How does a small helical protein grip a surface where greasy side chains and exposed backbone lie among charged groups? It has to cover the nonpolar parts without stranding polar atoms away from water. The target here is thiamine-phosphate synthase from Eubacteriales, and the binder has 84 residues. Every structure and every shift in binding below comes from computation, not experiment.

Target sequence: MDSMIHVVNIRRNKEIPIMKVSGRDLKLYAVTDRKWVGEQSLEEQIEEALAAGVTFLQLREKHMEKDELLEEAKRIGEIAKRHQVPFLIDDDVEMAIACGADGVHIGQKDMPPKRARELLGEDKILGVTARTLEQAKSAWEQGADYLGVGAAFPTSTKDDTEVITKETIREICEAVPIPVVVIGGITKEKIRELRNCKAAGVAVVSAIFASEDITGAVKSLKKEVEENLWAD

Starting binder: MSEELERIFKIMAENREKIKEDLKEKLKKIDLDDEEAREKVVEELFEKYKEAFPGIPDEILYQFLNSLVFQVEMESFPEYFRKR

This is the structural model for those sequences.
């Protein structure tokens, strides 16, 4: 149940394509942030989050030296593999390949999605941030397997003027034939405001990693997505 | 965005609800925990709609149908969707 790999291998009558990313893979997407590391190491936080039910994982690290990041990414990849959770690297295609990650997520100011797809090959997952219908269609055309769409809500550390409406999120979800995860300012209490936007799930950072009880946070977020993100 | 791709988006938009209804009726008749049965529904609809939309590349039609399966599961079979 996949996307671009489907295309290359689908044309045979007896081979049913497998999507690299299904909608259920994106139900609860954790993005790391070292800012919230305290008594638990980042790896301990990730272990707890995955054990509690995170379905998709991105390592986001901005300030670590490359050799150190590579070793950490390999360790985190082993944790994700034990939990059977897809593991992506933020931005850095070369790092994703070098550490053996399942793929990469890129934003609008990173390399073009077509170039990232060329470097990754057809087997790795490519996620792309989109804020408009035009960006979403372009990312899909260029080989994205899923979209991160946002920001859904204001965040204290980012660009409040780039908050997009629920209607824009729904237009994107209905227009492109790949799954969408919603990101930006997501808290447990705000998930129901996204009801019927047609996204597969939500991506969160501080709602998980800033919590004193990561297990409880993950379980309650997952329950909110399951009960309140999409309607009967 | 090419004119051909815009035409494809239009065809998908105009036919989404009809195909979702077709999917919903077929999905009611299978055990949704049976992955092979679900894949056969998608293959069955692919063969049907490939004839109806000869200008849509196979890979795009498969993606479209799979995205619609997800939407139908989310909207009409939420207990199954939540378990997965």

Each design makes several swaps in the incumbent, the best binder so far, so individual effects can only be inferred. Swapped residues always belong to the binder.

Design 1 makes E39->A, E43->L and F70->A. E39 grazes target I16, E43 rests against it, and F70 covers target G23 and A200. Is this variant predicted to lose affinity?

Prediction: Yes, affinity is lost. A39 meets target I16, but L43 and A70 hold no lasting contact, and the binder shifts. Alanine is probably too short to replace a ring lying over such small target residues.

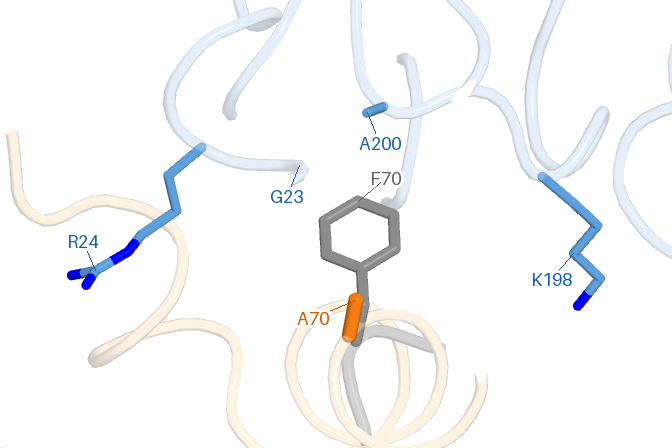
F70->A near target G23 and A200, with the old side chain gray, the new one orange and target residues blue. Throughout, dashed lines are the polar contacts of just the one model drawn; the discussion ignores those that don't recur across predictions.

Design 2 makes Q63->R, M74->Q and P78->Y. Q63 hydrogen-bonds to target W140 and touches P177, M74 lies against target K198 and W230, and P78 brushes target D232. Do these swaps strengthen modelled binding?

Prediction: No, binding gets much weaker. The complex is modelled too uncertainly for new contacts to explain why.

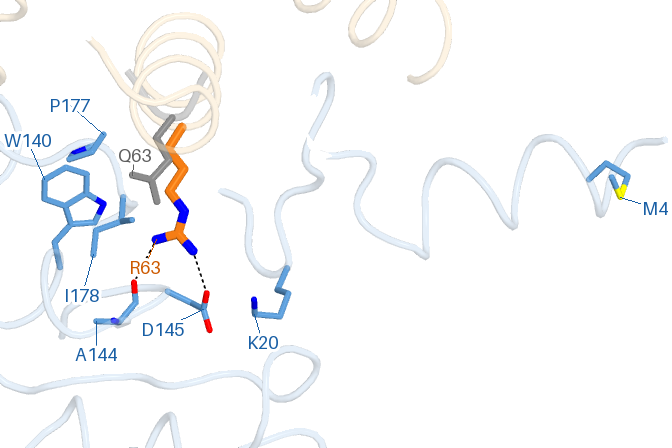
Q63->R with target W140, P177 and I178.

Design 3 makes N66->Q, F70->N and R84->M. N66 touches target M19, F70 covers target G23 and A200, and R84 sits against the like-charged target R24. Pick the word for the expected binding: stronger or weaker?

Prediction: Weaker. Q66 adds a hydrogen bond to the backbone of target P17, and M84 removes a repulsion, but N70 loses target A200. Giving up the nonpolar ring may outweigh both gains.

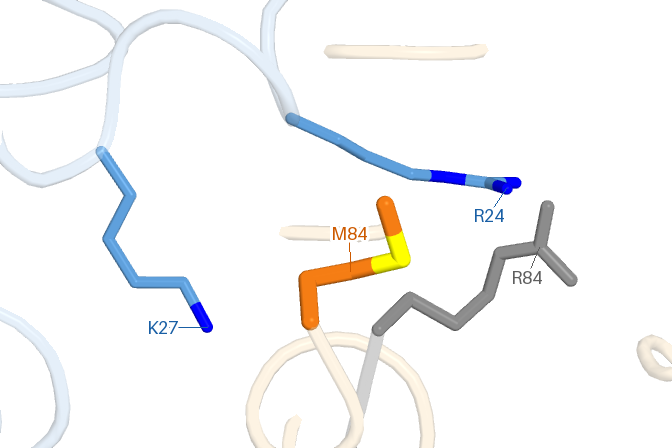
R84->M with target R24 and K27.

Design 4 makes F9->W, D58->Q, F70->M and R84->K. F9 lies on target K137 and W140, D58 has no steady partner, F70 covers target G23 and A200, and R84 meets target R24. Is this variant modelled to bind more tightly than the incumbent?

Prediction: No, less tightly. The binder shifts, W9 moves to target A175, V176 and P177, and M70 loses target G23. Q58 and K84 only skim the surface. The bulkier indole may not fit where phenylalanine sits.

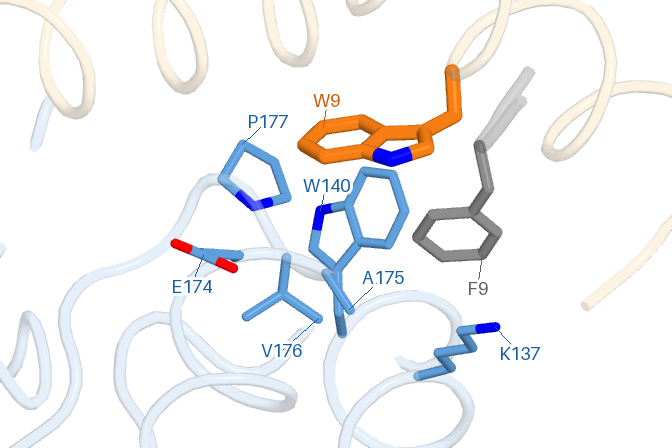
F9->W with target K137, W140 and A175 to P177.

Design 5 makes R16->F, E59->K and Q63->R. R16 hydrogen-bonds to the backbone of target E174, E59 has no steady partner, and Q63 bonds to target W140. What verdict would you expect for binding?

Prediction: Very unfavourable; binding drops sharply. In a shifted pose, K59 pairs with target E122 and R63 moves to target G143 and A144, while F16 scarcely reaches target E174. The new contacts apparently cannot replace the original hydrogen bonds.

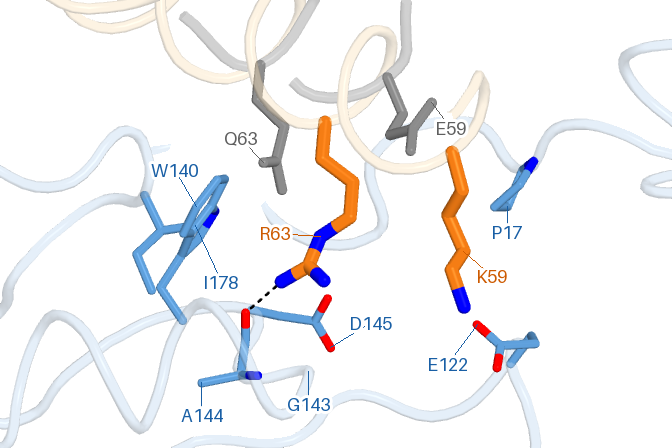
Q63->R and E59->K with target E122, W140, G143 and A144.

Design 6 makes R16->K, D58->Q, M74->L and R84->E. R16 holds the backbone of target E174, D58 is unengaged, M74 spans target K198 and W230, and R84 meets target R24. Is affinity predicted to fall?

Prediction: Yes, it falls. The binder shifts, K16 loses the backbone bond, L74 keeps only target W230, and neither Q58 nor E84 finds a partner. Lysine preserves the charge at 16, so arginine's reach and hydrogen-bonding geometry may be what counts.

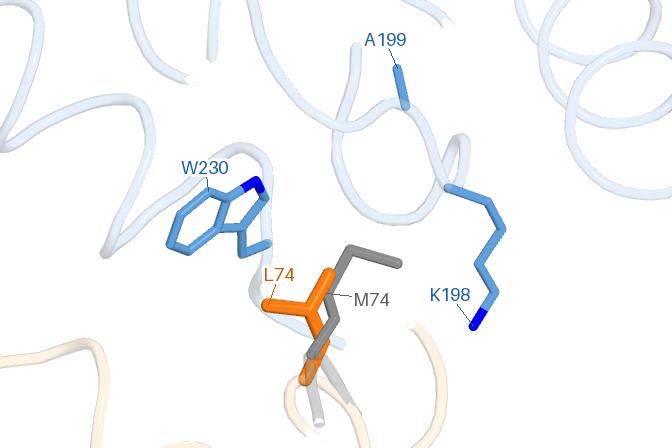
M74->L with target K198 and W230.

Design 7 makes L5->I, M74->Q and R82->K. L5 touches target W140 and E141, M74 spans target K198 and W230, and R82 bonds to the backbone of target E226 and touches W230. Do these swaps strengthen computed binding?

Prediction: No, binding stays about the same. I5 keeps only target E141, Q74 only W230, and K82 only E226, without the bond. The lost contacts seem dispensable, and M74->Q looks an unlikely cause of the large drop in design 2.

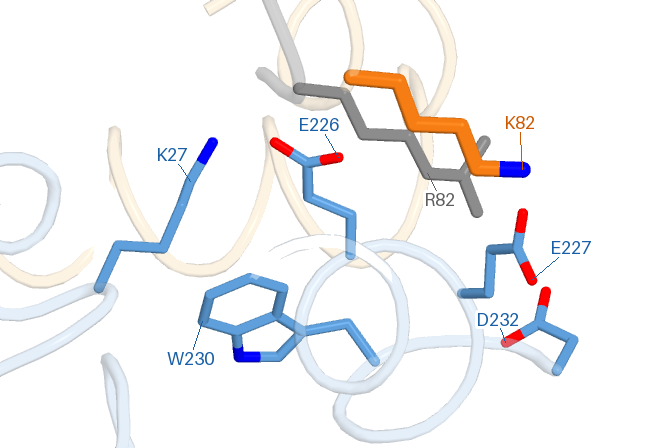
R82->K with target E226 and W230.

Design 8 makes F9->W, F64->Y and P78->L. F9 lies on target K137 and W140, while F64 and P78 graze target P177 and D232 respectively. Stronger or weaker in the model?

Prediction: Weaker. W9 spreads from target W140 to P177 and bonds to the E174 backbone, Y64 meets target P177, and L78 reaches target W230 and A231. But the binder shifts, and its E75 loses a salt bridge to target K198. Added bulk may disturb the fit elsewhere.

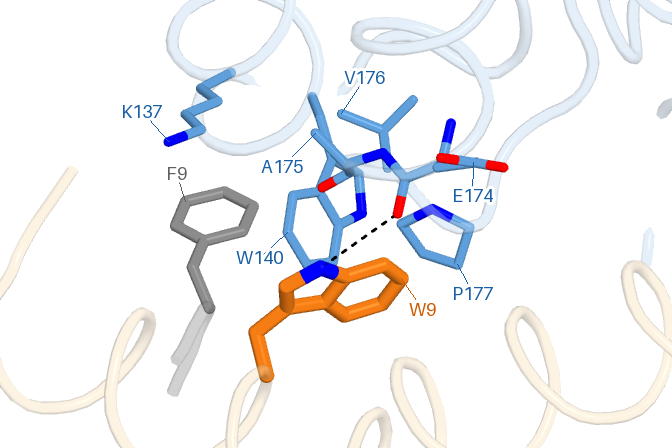
F9->W with target W140 and E174 to P177.

Design 9 makes M12->Y, N66->Q and S67->N. M12 hardly reaches target A175, N66 touches target M19, and S67 touches target P177. Is this variant expected to bind more tightly than the incumbent?

Prediction: Yes, more tightly, and it becomes the incumbent with all three swaps. In an adjusted pose, Y12 covers target A175, V176 and P177, Q66 bonds to the backbone of target P17, and N67 adds target I178. A flat ring plausibly suits that nonpolar stretch, while the longer amide reaches exposed backbone.

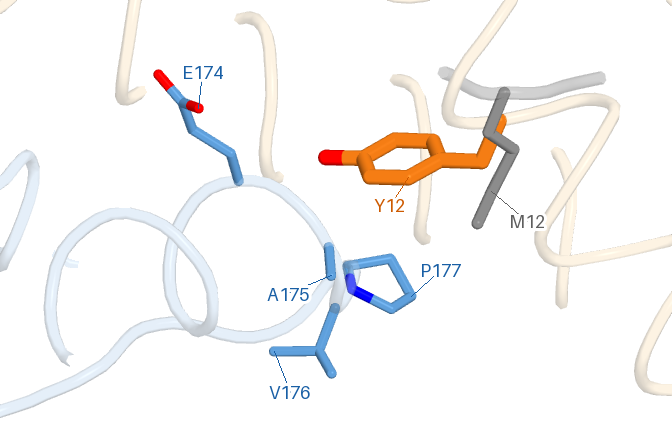
M12->Y with target A175, V176 and P177.

Design 10 makes Y12->W, E39->A, N67->S and Y80->Q. Y12 covers target A175 to P177, E39 grazes target I16, N67 touches target P177 and I178, and Y80 hydrogen-bonds to target R24. What is your verdict on predicted binding?

Prediction: Neutral; binding is roughly flat, and the incumbent stays. W12 and Q80 make only glancing contact, A39 makes none, and S67 loses target I178. The shift also separates binder R38 from the like-charged target R24, which might offset those losses.

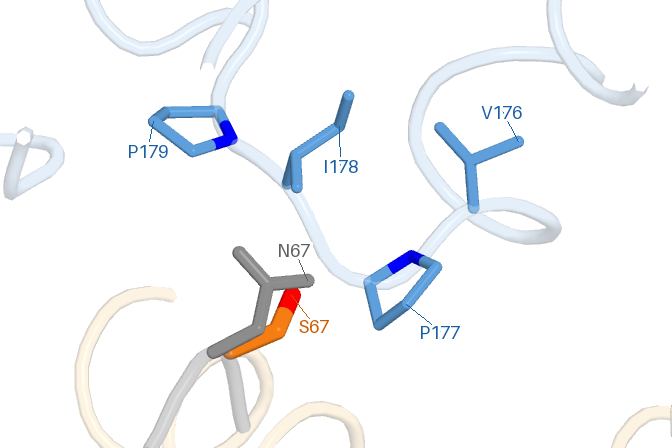
N67->S with target P177 and I178.

Design 11 makes E39->L, Y62->A and F81->L. E39 grazes target I16, Y62 lies on target I16 and P17, and F81 rests against target R24 and W230. Does this variant lose affinity in the model?

Prediction: No, it gains affinity and becomes the incumbent. L81 keeps both partners, A62 just brushes target I16, and L39 has no steady contact. Binder F46 now meets target I16, and binder F70 meets target R24. Trimming the rings may let neighbouring side chains settle closer.

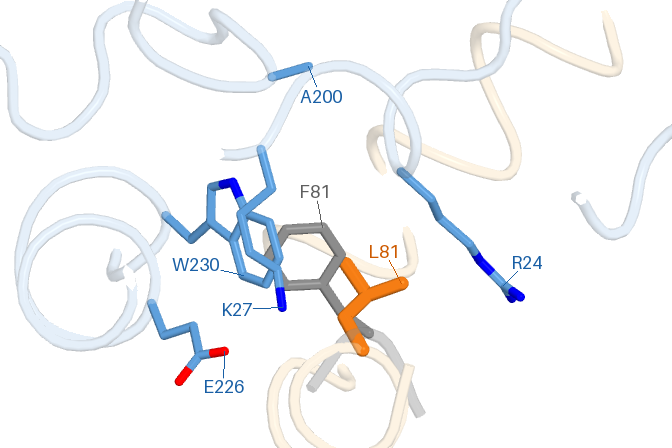
F81->L with target R24 and W230.

Design 12 makes L5->A, F64->M, Q71->M and S76->H. L5 touches target W140 and E141, F64 now rests on target P177, Q71 grazes target C173, and S76 is unengaged. Do these swaps strengthen predicted binding?

Prediction: Yes, they strengthen it, and all four enter the incumbent. M71 lies against target C173 and K198, M64 keeps target P177, and H76 stays unengaged. A5 touches only target E141, while binder S2 gains hydrogen bonds to that residue and binder I8 reaches target W140. Alanine may make room, and methionine suits both cysteine and lysine's hydrocarbon stem.

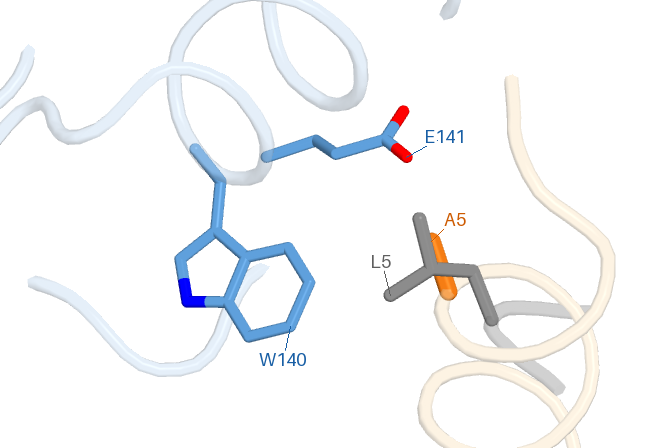
L5->A with target W140 and E141.

Design 13 makes F70->L, M74->G and L81->F. F70 covers target G23, R24 and A200, M74 spans target K198 and W230, and L81 touches target R24 and W230. Would you expect stronger or weaker binding?

Prediction: Neither; about equal, so the incumbent stands. L70 still covers target G23 and A200, unlike the earlier replacements, so leucine may be an adequate substitute. F81 extends to target K27, V225 and E226, perhaps compensating as G74 nearly leaves the surface and binder Q66 loses its backbone bonds.

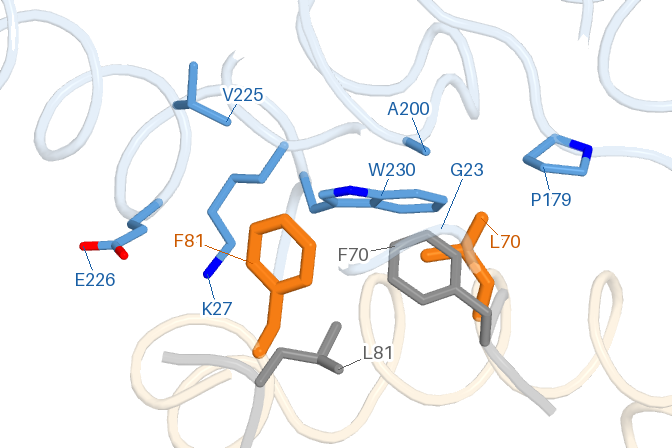
L81->F and F70->L with target G23, K27, A200 and W230.

Design 14 makes Y12->M, E43->M, Q63->Y and M74->F. Y12 covers target A175 to P177, E43 grazes target I16, Q63 bonds to target W140, and M74 spans target K198 and W230. Is binding modelled as tighter than the incumbent's?

Prediction: No, it is less tight. M43 gains target K14 to I16 and F74 keeps both partners, but M12 retains only target P177, and Y63 turns toward target P17 to M19. Losing the bond to target W140 is a likely cost, as with arginine at 63.

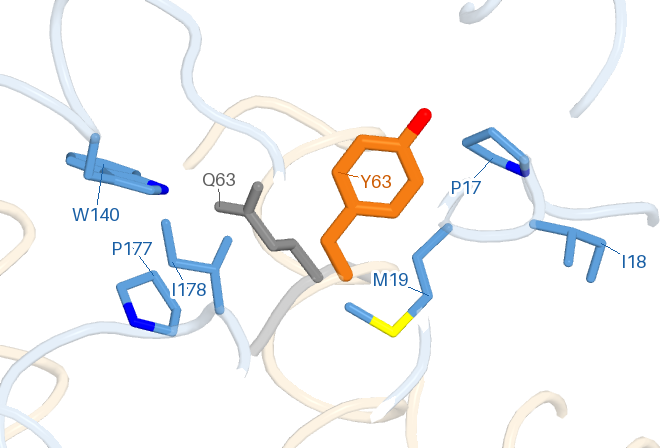
Q63->Y with target P17, I18, M19 and W140.

Design 15 makes R38->K, V42->Y and E73->I. R38 sits near the like-charged target R24, V42 brushes target I16, and E73 forms a salt bridge with target R24. What verdict should computed binding get?

Prediction: Neutral; binding hardly moves, and the incumbent remains. K38 retains the repulsion, Y42 rests on target I16, and I73 loses contact. Either the new packing offsets the salt bridge, or neither matters much.

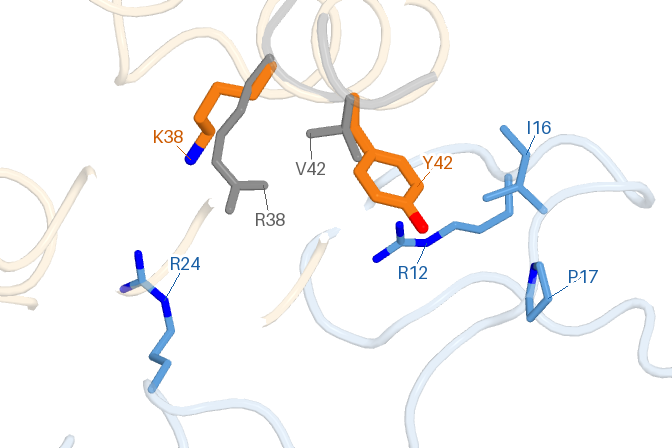
V42->Y and R38->K with target I16 and R24.

Design 16 makes M1->G, Y12->W, R16->N and L81->F. M1 touches target K137, Y12 covers target A175 to P177, R16 holds the backbone of target E174, and L81 touches target R24 and W230. Is affinity expected to be lost?

Prediction: Yes, by a large margin. W12 and F81 keep those partners and add backbone hydrogen bonds, but G1 leaves target K137 and N16 loses contact altogether. Since W12 and F81 each appear in a neutral design, suspicion falls on the short asparagine, though G1 may contribute.

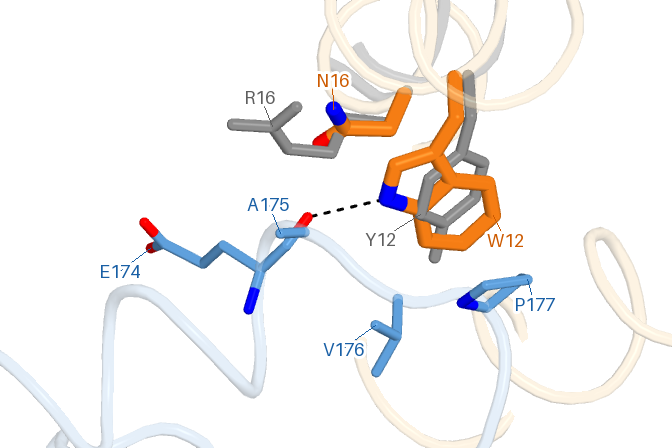
Y12->W and R16->N with target E174 to P177.

Design 17 makes A5->L, A62->Y, N67->M and M71->W. A5 touches target E141, A62 target P17, N67 target P177 and I178, and M71 target C173 and K198. Do these swaps strengthen modelled binding?

Prediction: No, binding gets weaker. L5, Y62, M67 and W71 add target W140, I16, P179 and E174 respectively. Yet binder S2 loses its bonds to target E141, and binder I8 leaves target W140. The larger side chains may crowd the first helix away.

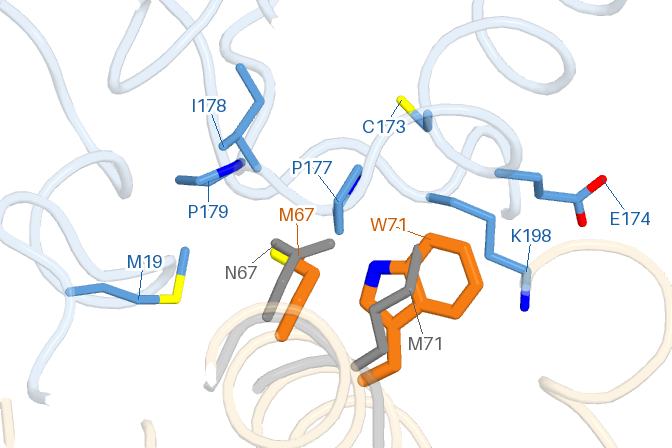
N67->M and M71->W with target C173, E174, P177 to P179 and K198.

The best overall is design 12, which also carries the swaps from designs 9 and 11. It is predicted to bind far better than the starting binder, with a confidently modelled interface.

Final binder: MSEEAERIFKIYAENREKIKEDLKEKLKKIDLDDEEARLKVVEELFEKYKEAFPGIPDEILAQMLQNLVFMVEMEHFPEYLRKR

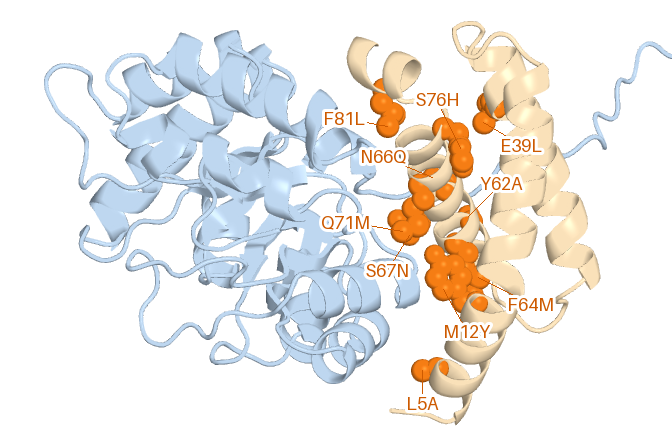
The final complex, with the target pale blue, the binder pale orange and side chains that differ from the start as orange spheres.

What does this target want? The predictions favor two polar anchors on the binder: R16 for the backbone of target E174, and Q63 for target W140. Every design that replaces either fares worse, although always alongside other swaps.

Around these, they favor fitted nonpolar cover: F9 on target K137 and W140, a tyrosine at 12 over target A175 to P177, phenylalanine or perhaps leucine at 70 over target G23 and A200, and methionine at 71 against target C173 and K198. Amides at 66 and 67 and small residues at 5 and 62 accompany the predicted gains, while 74, 81 and 82 tolerate some change.

They disfavor tryptophan at 9, alanine, asparagine or methionine at 70, and added bulk that wins local contacts while displacing others.